Designing a minibinder against a Bacillales cytochrome c domain-containing protein

Target sequence: MFKEKYVWLLFISLTLLTVACSDQARSEGEMYDANQIREELSQLDQNSDIIYGKEIFDDTKAVVPDHVGNELSCLSCHGDGGLAPNSPMVGITKKFPKMRRGKLTTIEDRINGCFVRSMNGDKLDEDSKEMKAMVAYFEFISKDVESKKDITWRMNNDKKKVPEPDLTNGARLFVEKNCVSCHATDGSGTSDHTGPALWGEGSFNEAAGMTKIEKATGFIQNNMPKGMEGTLTDQEAADIAAFLLSHERPSGDPEELTDYHLDPSRSYITKDRRDKIRNGNFDWTSLDVIVPKEKKQN

Starting binder sequence: SEEAQLEQAENFYDDLREEFRDLQRSRRSPESREKQIKFLEKSAEYLSKEIEKSPPSGELAKLQKKLNKIVEGIKEARESVEKEMQ

Co-folded model of the target and the binder:
């Protein structure tokens, strides 16, 4: 009598535990199962093209140095091989081809965009072993996504509005929040690439997406400081973003910096804007994403 | 497959809509916006041809209606830019 009752309670208990684990995995919620993807990657032949593509992703400068013009890797902005929720790459192959300007843009074009902008480097040949390996890696981590519409996750760095930055406060916070311990006082990062360069020749060029003030603000707020993520206020993250984007960085290929980047409705902190920011002459409210201070009437 | 063709056409519509939103937000010169409008016209034409290649369906008819609405918006934008340029 009690034995049967306890067997039932143990069965219900075990069922509840498995349901709870499943519910936790599903409540991470609009995201993919990164642990499952890591496990599947670990079971692959480590000499496979998929793993070679992951090696390029994780340590781009070391694996394809002739194509990287700075000290960054894809991993610098896309944590955990693109599995981190802050900058997910899962499902990326289902977003392509994209129609743009009456032409198709491919996943190879997207990968090469990161090479020529974020890594201030040179394109891979689309037929190269390296490009094929990177595509194979992205296809592998995307294989359980059936279509673009099934991608319900997005970068948690998307900010629609950013408070008006204070450059001087950003400089102070860069020290006070201990950004310097990983990024150095001069923003050059560390020699082992664990803290990437934030400006200068070792960093992303003017055409990179991270030069958008709202993108940088969101990235900093959600991912920095490492181990203390989410502790920066909107204002603090914006101030730090403005500080780092106020520094010199590579211009990159002139063909990559177009009238699109210079549009007043766009938020790219290009050389002209950067020079004005440093001189105290930049009207932040000229950018659509900036919340004017006047809305802060007590 | 027919389903894959429809999905691709719907994805291209989303891409076209994104480009049109970029034009609507743009504060570039009239000359620069005219170039942007020419690119939008090319994208709309590309999508129109993709719809024409696909077997007819109710979903494709809805997509064509959405495309026609954006094409009207592009035409209005062209007229506005032409007035600015005199």
């Amino acid at each position: 009598m009690f034995k049967e009752k306890y067997v039932w309670l143990l069965f219900i208990s075990l069922t509840l535990l498995t349901v709870a684990c499943s519910d936790q995995a599903r409540s991470e919620g609009e995201m993919y199962d990164a642990n499952q993807i890591r496990e599947e990657l670990s079971q692959l032949d480590q000499n496979s093209d998929i793993i070679y593509g992951k090696e390029i992703f994780d340590d781009t400068k070391a694996v394809v140095p002739d194509h990287v013009g700075n000290e960054l890797s894809c991993l610098s902005c896309h944590g955990d091989g693109g599995l981190a929720p802050n900058s997910p790459m899962v499902g990326i192959t289902k977003k392509f081809p994209k129609m743009r300007r009456g032409k198709l843009t491919t996943i190879e074009d997207r990968i090469n965009g990161c090479f020529v902008r974020s890594m201030n480097g040179d394109k891979l040949d689309e037929d190269s072993k390296e490009m094929k390996a990177m595509v194979a890696y992205f296809e592998f981590i995307s294989k359980d996504v059936e279509s673009k519409k099934d991608i319900t996750w997005r970068m948690n760095n998307d900010k629609k509005k950013v408070p008006e930055p204070d450059l001087t406060n950003g400089a102070r916070l860069f020290v006070e929040k201990n950004c310097v311990s990983c990024h150095a006082t001069d923003g050059s990062g560390t020699s082992d690439h664990t803290g990437p360069a934030l400006w200068g020749e070792g960093s992303f060029n003017e055409a990179a997406g991270m030069t958008k003030i709202e993108k940088a603000t969101g990235f900093i707020q959600n991912n920095m400081p490492k181990g203390m993520e989410g502790t920066l206020t909107d204002q603090e993250a914006a101030d730090i973003a403005a500080f780092l984007l106020s520094h010199e960085r590579p211009s990159g290929d002139p063909e990559e910096l177009t009238d699109y980047h210079l549009d007043p409705s766009r938020s790219y902190i290009t050389k002209d804007r950067r020079d004005k920011i440093r001189n105290g002459n930049f009207d932040w409210t000229s950018l659509d994403v900036i919340v004017p201070k006047e809305k802060k009437q007590n | 497959s027919e389903e894959a063709q429809l999905e691709q056409a719907e994805n291209f519509y989303d891409d076209l809509r994104e480009e049109f939103r970029d034009l609507q937000r743009s504060r570039r010169s009239p000359e620069s916006r005219e170039k942007q409008i020419k690119f939008l016209e090319k994208s709309a034409e590309y999508l129109s041809k993709e719809i024409e290649k696909s077997p007819p369906s109710g979903e494709l008819a809805k997509l064509q209606k959405k495309l026609n609405k954006i094409v009207e918006g592009i035409k209005e934008a062209r007229e506005s830019v032409e007035k600015e340029m005199q």

The site centred on target residues Pro97 to Leu104, where nonpolar side chains lie among lysines and arginines. The 86-residue binder met this stretch with its first two helices, the first also reaching the target's Ser147 and Lys148. The loop between them lay near the target's Asp263, Arg266 and Asp288.

All structures and binding outcomes here were predicted, and none was measured. Each design made swaps in the binder and was compared with the baseline, the best design up to that point.

1. Swapping aspartate 14 to tyrosine, aspartate 15 to glutamine and glutamate 19 to aspartate ranked worse. Binder Asp15 had formed a salt bridge with target Lys148, and Asp15 and Glu19 had hydrogen-bonded to the target backbone at Met99 and Arg101. The binder now sat differently, with Gln15 against target Glu176 and Lys177 and Asp19 against Met228. Removing one charge and shortening another side chain may have loosened its anchorage.

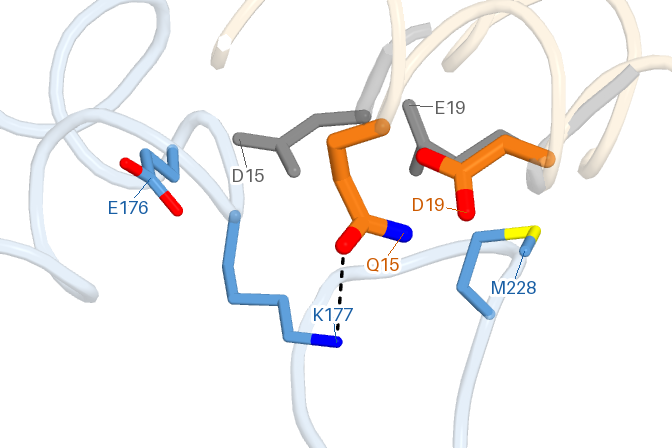
Aspartate 15 to glutamine and glutamate 19 to aspartate near target Glu176, Lys177 and Met228, with the old binder overlaid on the new pose (old side chains gray, new ones orange, target blue). Throughout, dashed lines are the polar contacts of just the one model drawn; some don't hold up in repeat predictions, and the text doesn't count them.

2. Changing lysine 35 to valine, phenylalanine 39 to glutamate and lysine 42 to arginine was predicted to be tolerated, ranking about level. Binder Glu39 added a salt bridge to target Arg101, and Arg42 rested against target Gly102. Losses elsewhere, including the bridge from binder Asp22 to target Arg266, may have offset these gains. The baseline stayed.

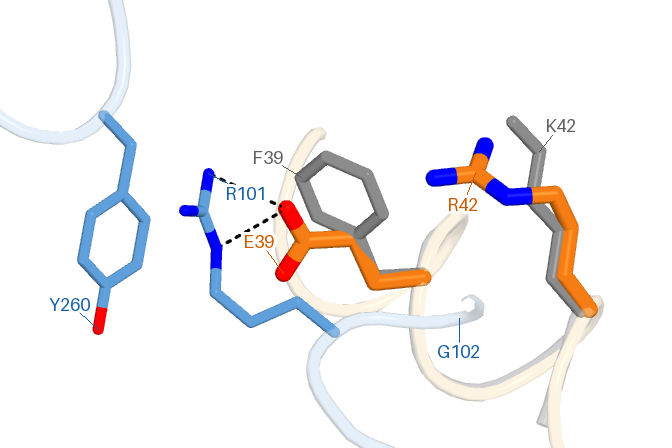
Phenylalanine 39 to glutamate and lysine 42 to arginine near target Arg101, Gly102 and Tyr260, with the old binder overlaid on the new pose.

3. Glutamate 7 to aspartate, arginine 27 to valine and phenylalanine 39 to lysine were together predicted to be very damaging. Binder Arg27 had paired with target Asp288 and hydrogen-bonded to nearby backbone, whereas valine only touched target Pro264. Binder Lys39 also put a positive charge beside target Arg101. Either could have outweighed the new bridge from binder Asp7 to target Lys149.

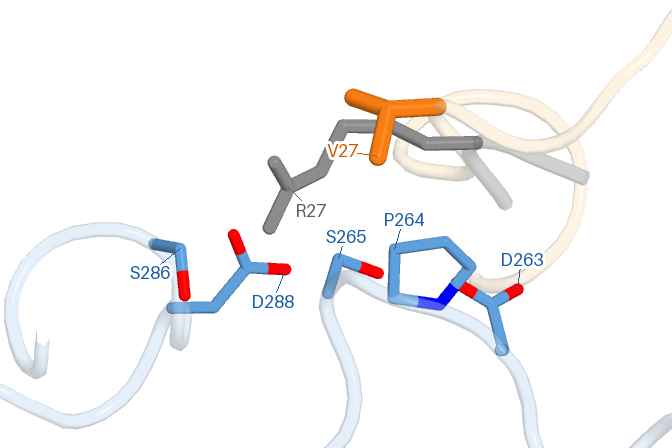
Arginine 27 to valine beside target Asp263, Pro264, Ser265, Ser286 and Asp288.

4. The design with glutamine 8 to asparagine and aspartate 15 to arginine ranked far worse. It could not be placed reliably on the target, so its contacts are unknown. Binder Asp15 had sat by target Lys98 and Lys148, where arginine would plausibly be repelled.

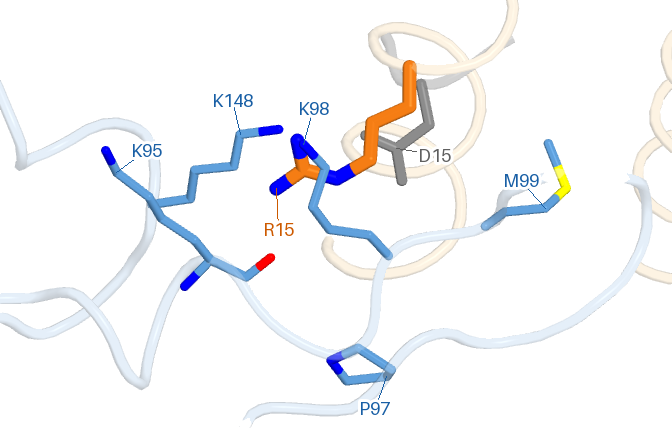
Aspartate 15 to arginine, overlaid on the earlier design's pose, near target Lys95, Pro97, Lys98, Met99 and Lys148.

5. Phenylalanine 39 to glutamate, tyrosine 46 to isoleucine and lysine 75 to glutamine were predicted to be advantageous. Binder Glu39 again bridged to target Arg101. Binder Ile46 kept the tyrosine's contacts with target Met99 and Leu104 and added Lys103, while Gln75 lay away from the interface. Charge pairing and nonpolar fit are both plausible causes, though Glu39 had brought no net gain in design 2. All three swaps entered the baseline.

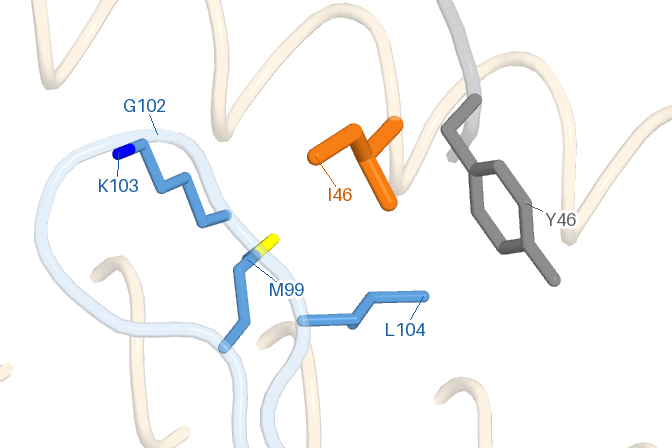
Tyrosine 46 to isoleucine beside target Met99, Gly102, Lys103 and Leu104.

6. Swapping asparagine 11 to leucine and aspartate 15 to methionine was expected to hurt badly. No trustworthy binding arrangement emerged. In the new baseline, binder Asn11 lay against target Lys148, and Asp15 bridged to both Lys98 and Lys148. Nonpolar replacements probably left those lysines without suitable partners.

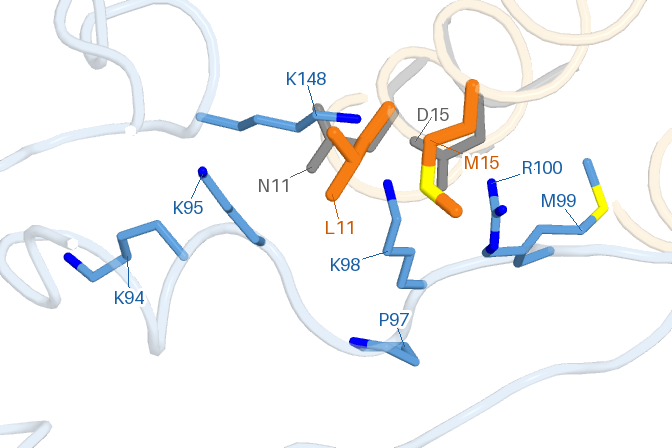
Aspartate 15 to methionine and asparagine 11 to leucine, overlaid on the earlier design's pose, near target Lys94, Lys95, Pro97 to Arg100 and Lys148.

7. Glutamate 7 to tryptophan with arginine 28 to glutamate was predicted to destabilize the complex greatly. Binder Trp7 still touched target Ser147. Binder Arg28 had lain against target Ser265, Arg266 and Asp288, but glutamate only grazed the first two. Repulsion from Asp288 may have mattered, although the tryptophan could share the blame.

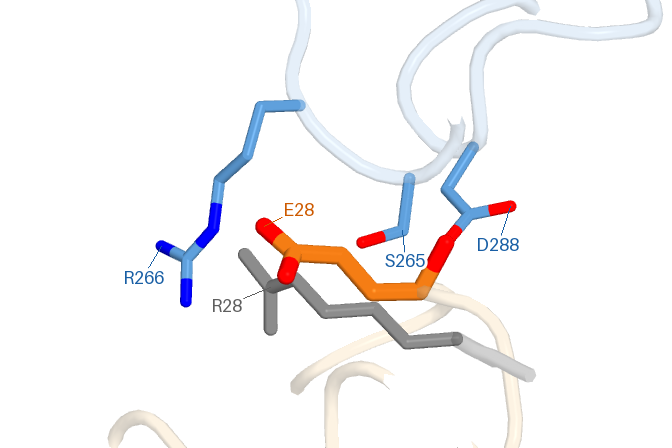
Arginine 28 to glutamate beside target Ser265, Arg266 and Asp288.

8. Changing glutamate 18 to methionine, glutamate 19 to serine and serine 32 to alanine ranked far worse. Binder position 18 had no lasting contact before or after. Binder Ser19 lost the glutamate's hold on target Arg100 and the Arg101 backbone, probably because it was too short. Binder Ala32 lacked the hydroxyl that had bonded to target Asp263.

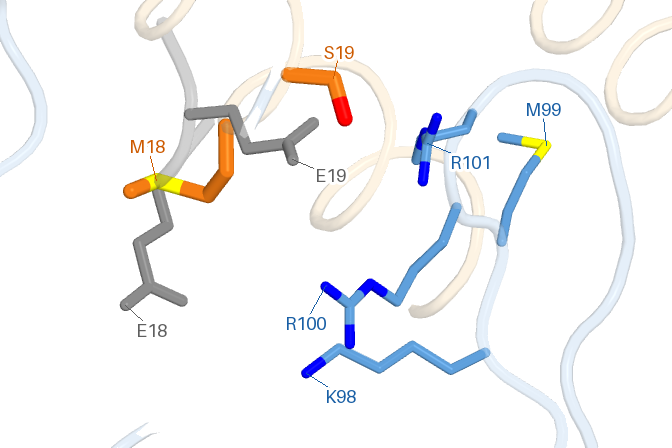
Glutamate 19 to serine and glutamate 18 to methionine near target Lys98, Met99, Arg100 and Arg101.

9. Aspartate 15 to glycine and arginine 27 to methionine were predicted to be strongly damaging. Binder Gly15 gave up the lysine bridges and the hydrogen bond to target Met99, and Met27 lost touch with target Asp288. The binder's Asp14 picked up target Lys148, apparently without making good the loss. Glycine may also have weakened the helix.

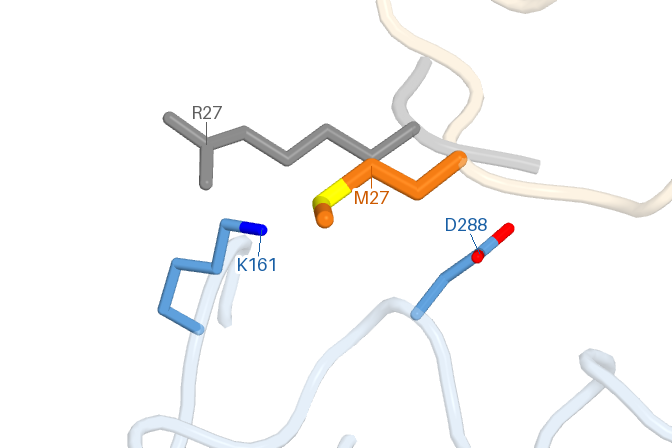
Arginine 27 to methionine with target Lys161 and Asp288.

10. A design carrying phenylalanine 12 to lysine and glutamate 18 to asparagine was expected to hurt considerably. The ring of binder Phe12 had covered target Pro97, Met99 and Leu104, while lysine reached only Met99. Since binder position 18 remained out of contact, the likelier cause was replacing a ring with a charge on this nonpolar patch.

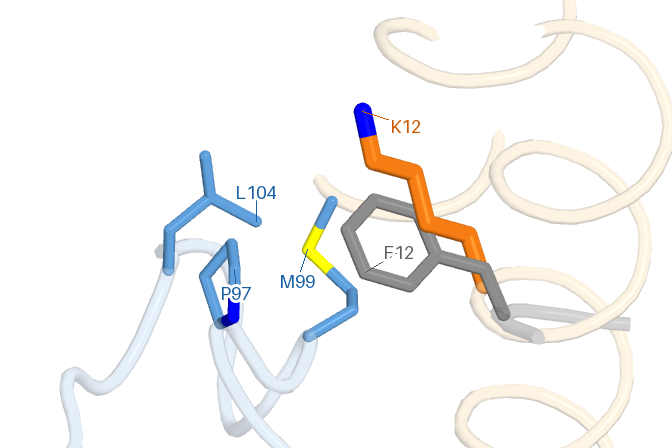
Phenylalanine 12 to lysine beside target Pro97, Met99 and Leu104.

11. Serine 43 to glycine and leucine 47 to valine were predicted to stabilize the complex. Binder Ser43 had touched target Met99 and hydrogen-bonded to the Gly102 backbone. Glycine only brushed them, and binder Val47 lost the leucine's faint contact with Met99. These losses do not explain the improvement, but smaller side chains may have let the helix settle better. A bridge also appeared between binder Lys35 and target Asp259. Both swaps joined the baseline.

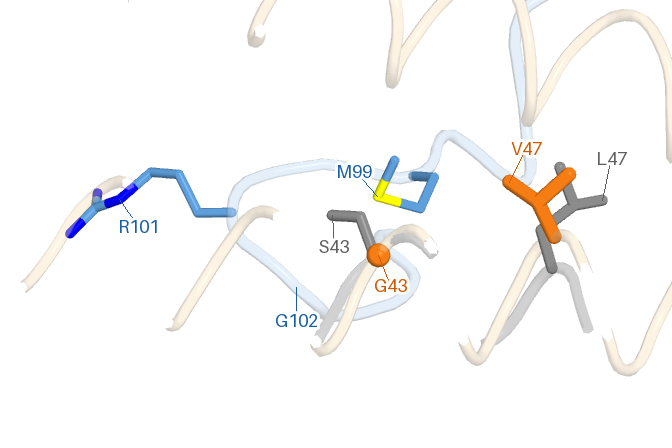
Serine 43 to glycine and leucine 47 to valine near target Met99, Arg101 and Gly102.

12. Swapping phenylalanine 12 to leucine and glycine 43 to tyrosine ranked far worse. Binder Leu12 scarcely reached the patch the ring had covered. Binder Tyr43 pressed against target Met99, Gly102 and Lys103, but the first helix lost contacts: Asp15 with target Lys98, Leu16 with Met99, and Glu19 with the Arg101 backbone. The added bulk may have wedged that helix away.

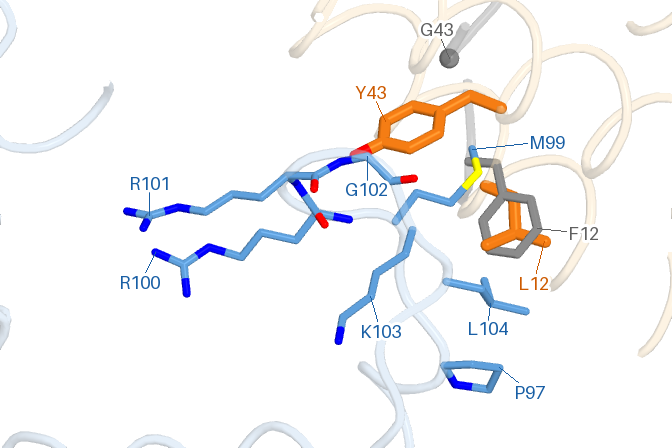
Glycine 43 to tyrosine and phenylalanine 12 to leucine beside target Pro97 and Met99 to Leu104.

13. Glutamate 19 to tyrosine, serine 32 to histidine and glycine 43 to tyrosine were predicted to destabilize the complex severely. The binder changed position, with Tyr19 bonding to the backbone of target Met99 instead of Arg101, and Tyr43 lying against target Lys98, Met99 and Leu104. Binder His32 lost the bond to target Asp263. The original arrangement probably could not accommodate these rings.

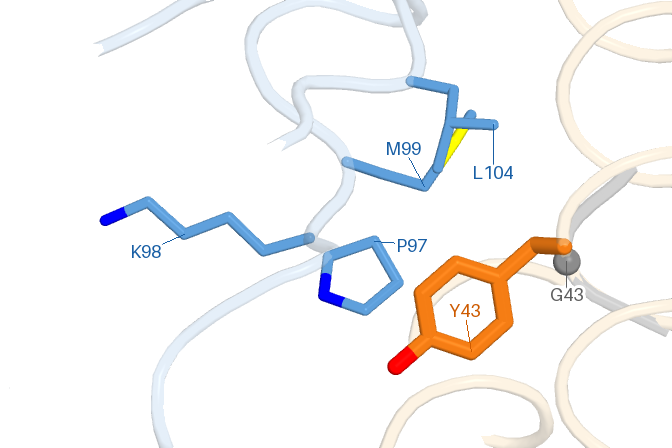
Glycine 43 to tyrosine near target Pro97, Lys98, Met99 and Leu104, with the old binder overlaid on the new pose.

14. Arginine 28 to lysine with lysine 35 to isoleucine was expected to hurt. Binder Lys28 touched target Asp288 but lacked the arginine's salt bridge, and it remained near the like-charged Arg266. Binder Ile35 traded the bridge to target Asp259 for contact with Asp263. Weaker pairing with this acidic region is a reasonable explanation.

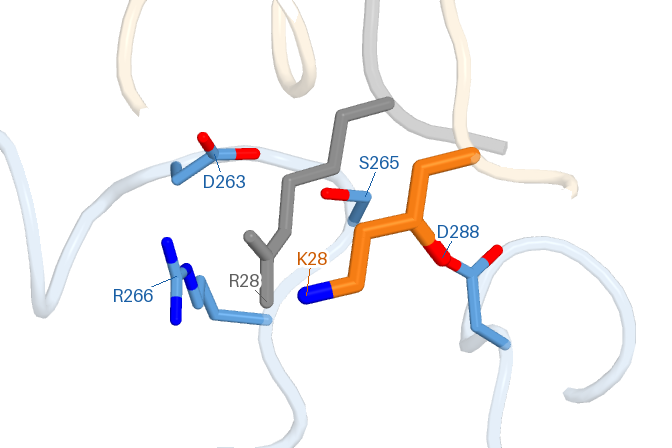
Arginine 28 to lysine beside target Asp263, Ser265, Arg266 and Asp288.

15. Serine 26 to asparagine and arginine 28 to tyrosine were predicted to be tolerated, with little change in rank. Binder position 26 still only skimmed target Asp288. Binder Tyr28 gave up the Asp288 bridge but lay against target Arg266 without charge repulsion, and binder Ser29 and Ser32 gained hydrogen bonds to target Asp263 and Arg266, respectively. That bridge therefore seemed replaceable. The baseline was retained.

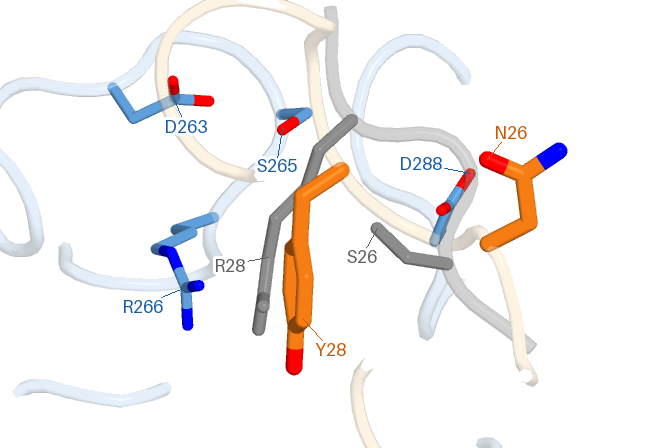
Arginine 28 to tyrosine and serine 26 to asparagine near target Asp263, Ser265, Arg266 and Asp288.

16. Changing lysine 35 to glutamate and glycine 43 to tryptophan ranked far worse. Binder Glu35 lost the pairing with target Asp259, which it would tend to repel. Binder Trp43 lay against target Met99, Arg100 and Gly102, and the same first-helix contacts vanished as in design 12, again suggesting crowding.

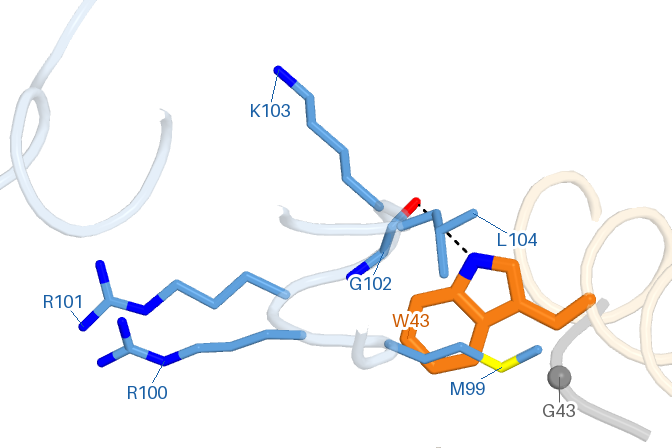
Glycine 43 to tryptophan beside target Met99 to Leu104.

The best overall was design 11, which ranked far better than the start and had a confidently predicted interface. It carried Glu39, Gly43, Ile46, Val47 and Gln75.

Final binder sequence: SEEAQLEQAENFYDDLREEFRDLQRSRRSPESREKQIKELEKGAEIVSKEIEKSPPSGELAKLQKKLNKIVEGIQEARESVEKEMQ

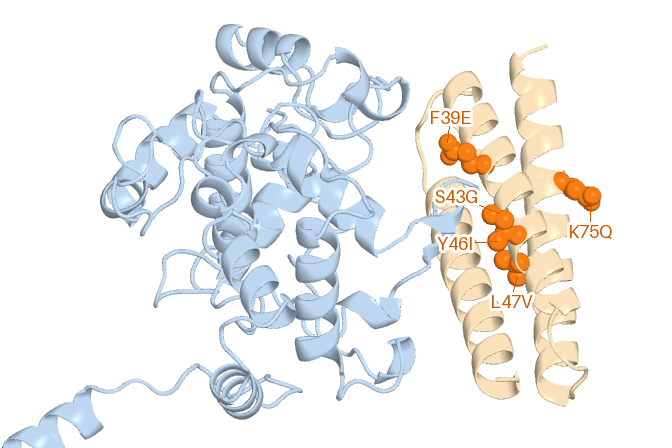
The final complex, with the target pale blue, the binder pale orange and side chains that differ from the start as orange spheres.

Because swaps always came in groups, the preferences at single positions are inferences. The predictions favor nonpolar cover for the target's Pro97, Met99 and Leu104, shared among binder Phe12, Leu16 and Ile46. They favor acids around that patch: binder Asp15 between target Lys98 and Lys148, Glu19 reaching the Arg101 backbone, and, less certainly, Glu39 at the Arg101 side chain. Toward the target's acidic region, they favor binder Arg27 at Asp288, Lys35 at Asp259 and the Ser32 hydroxyl at Asp263, with arginine or tyrosine at binder position 28.

The predictions argue against removing the charge at binder position 15, shortening Glu19, replacing the Phe12 ring with lysine or leucine, or setting acids opposite the target's aspartates. They also favor keeping binder position 43 small, since every design with a large ring there ranked far worse despite the contacts that ring made.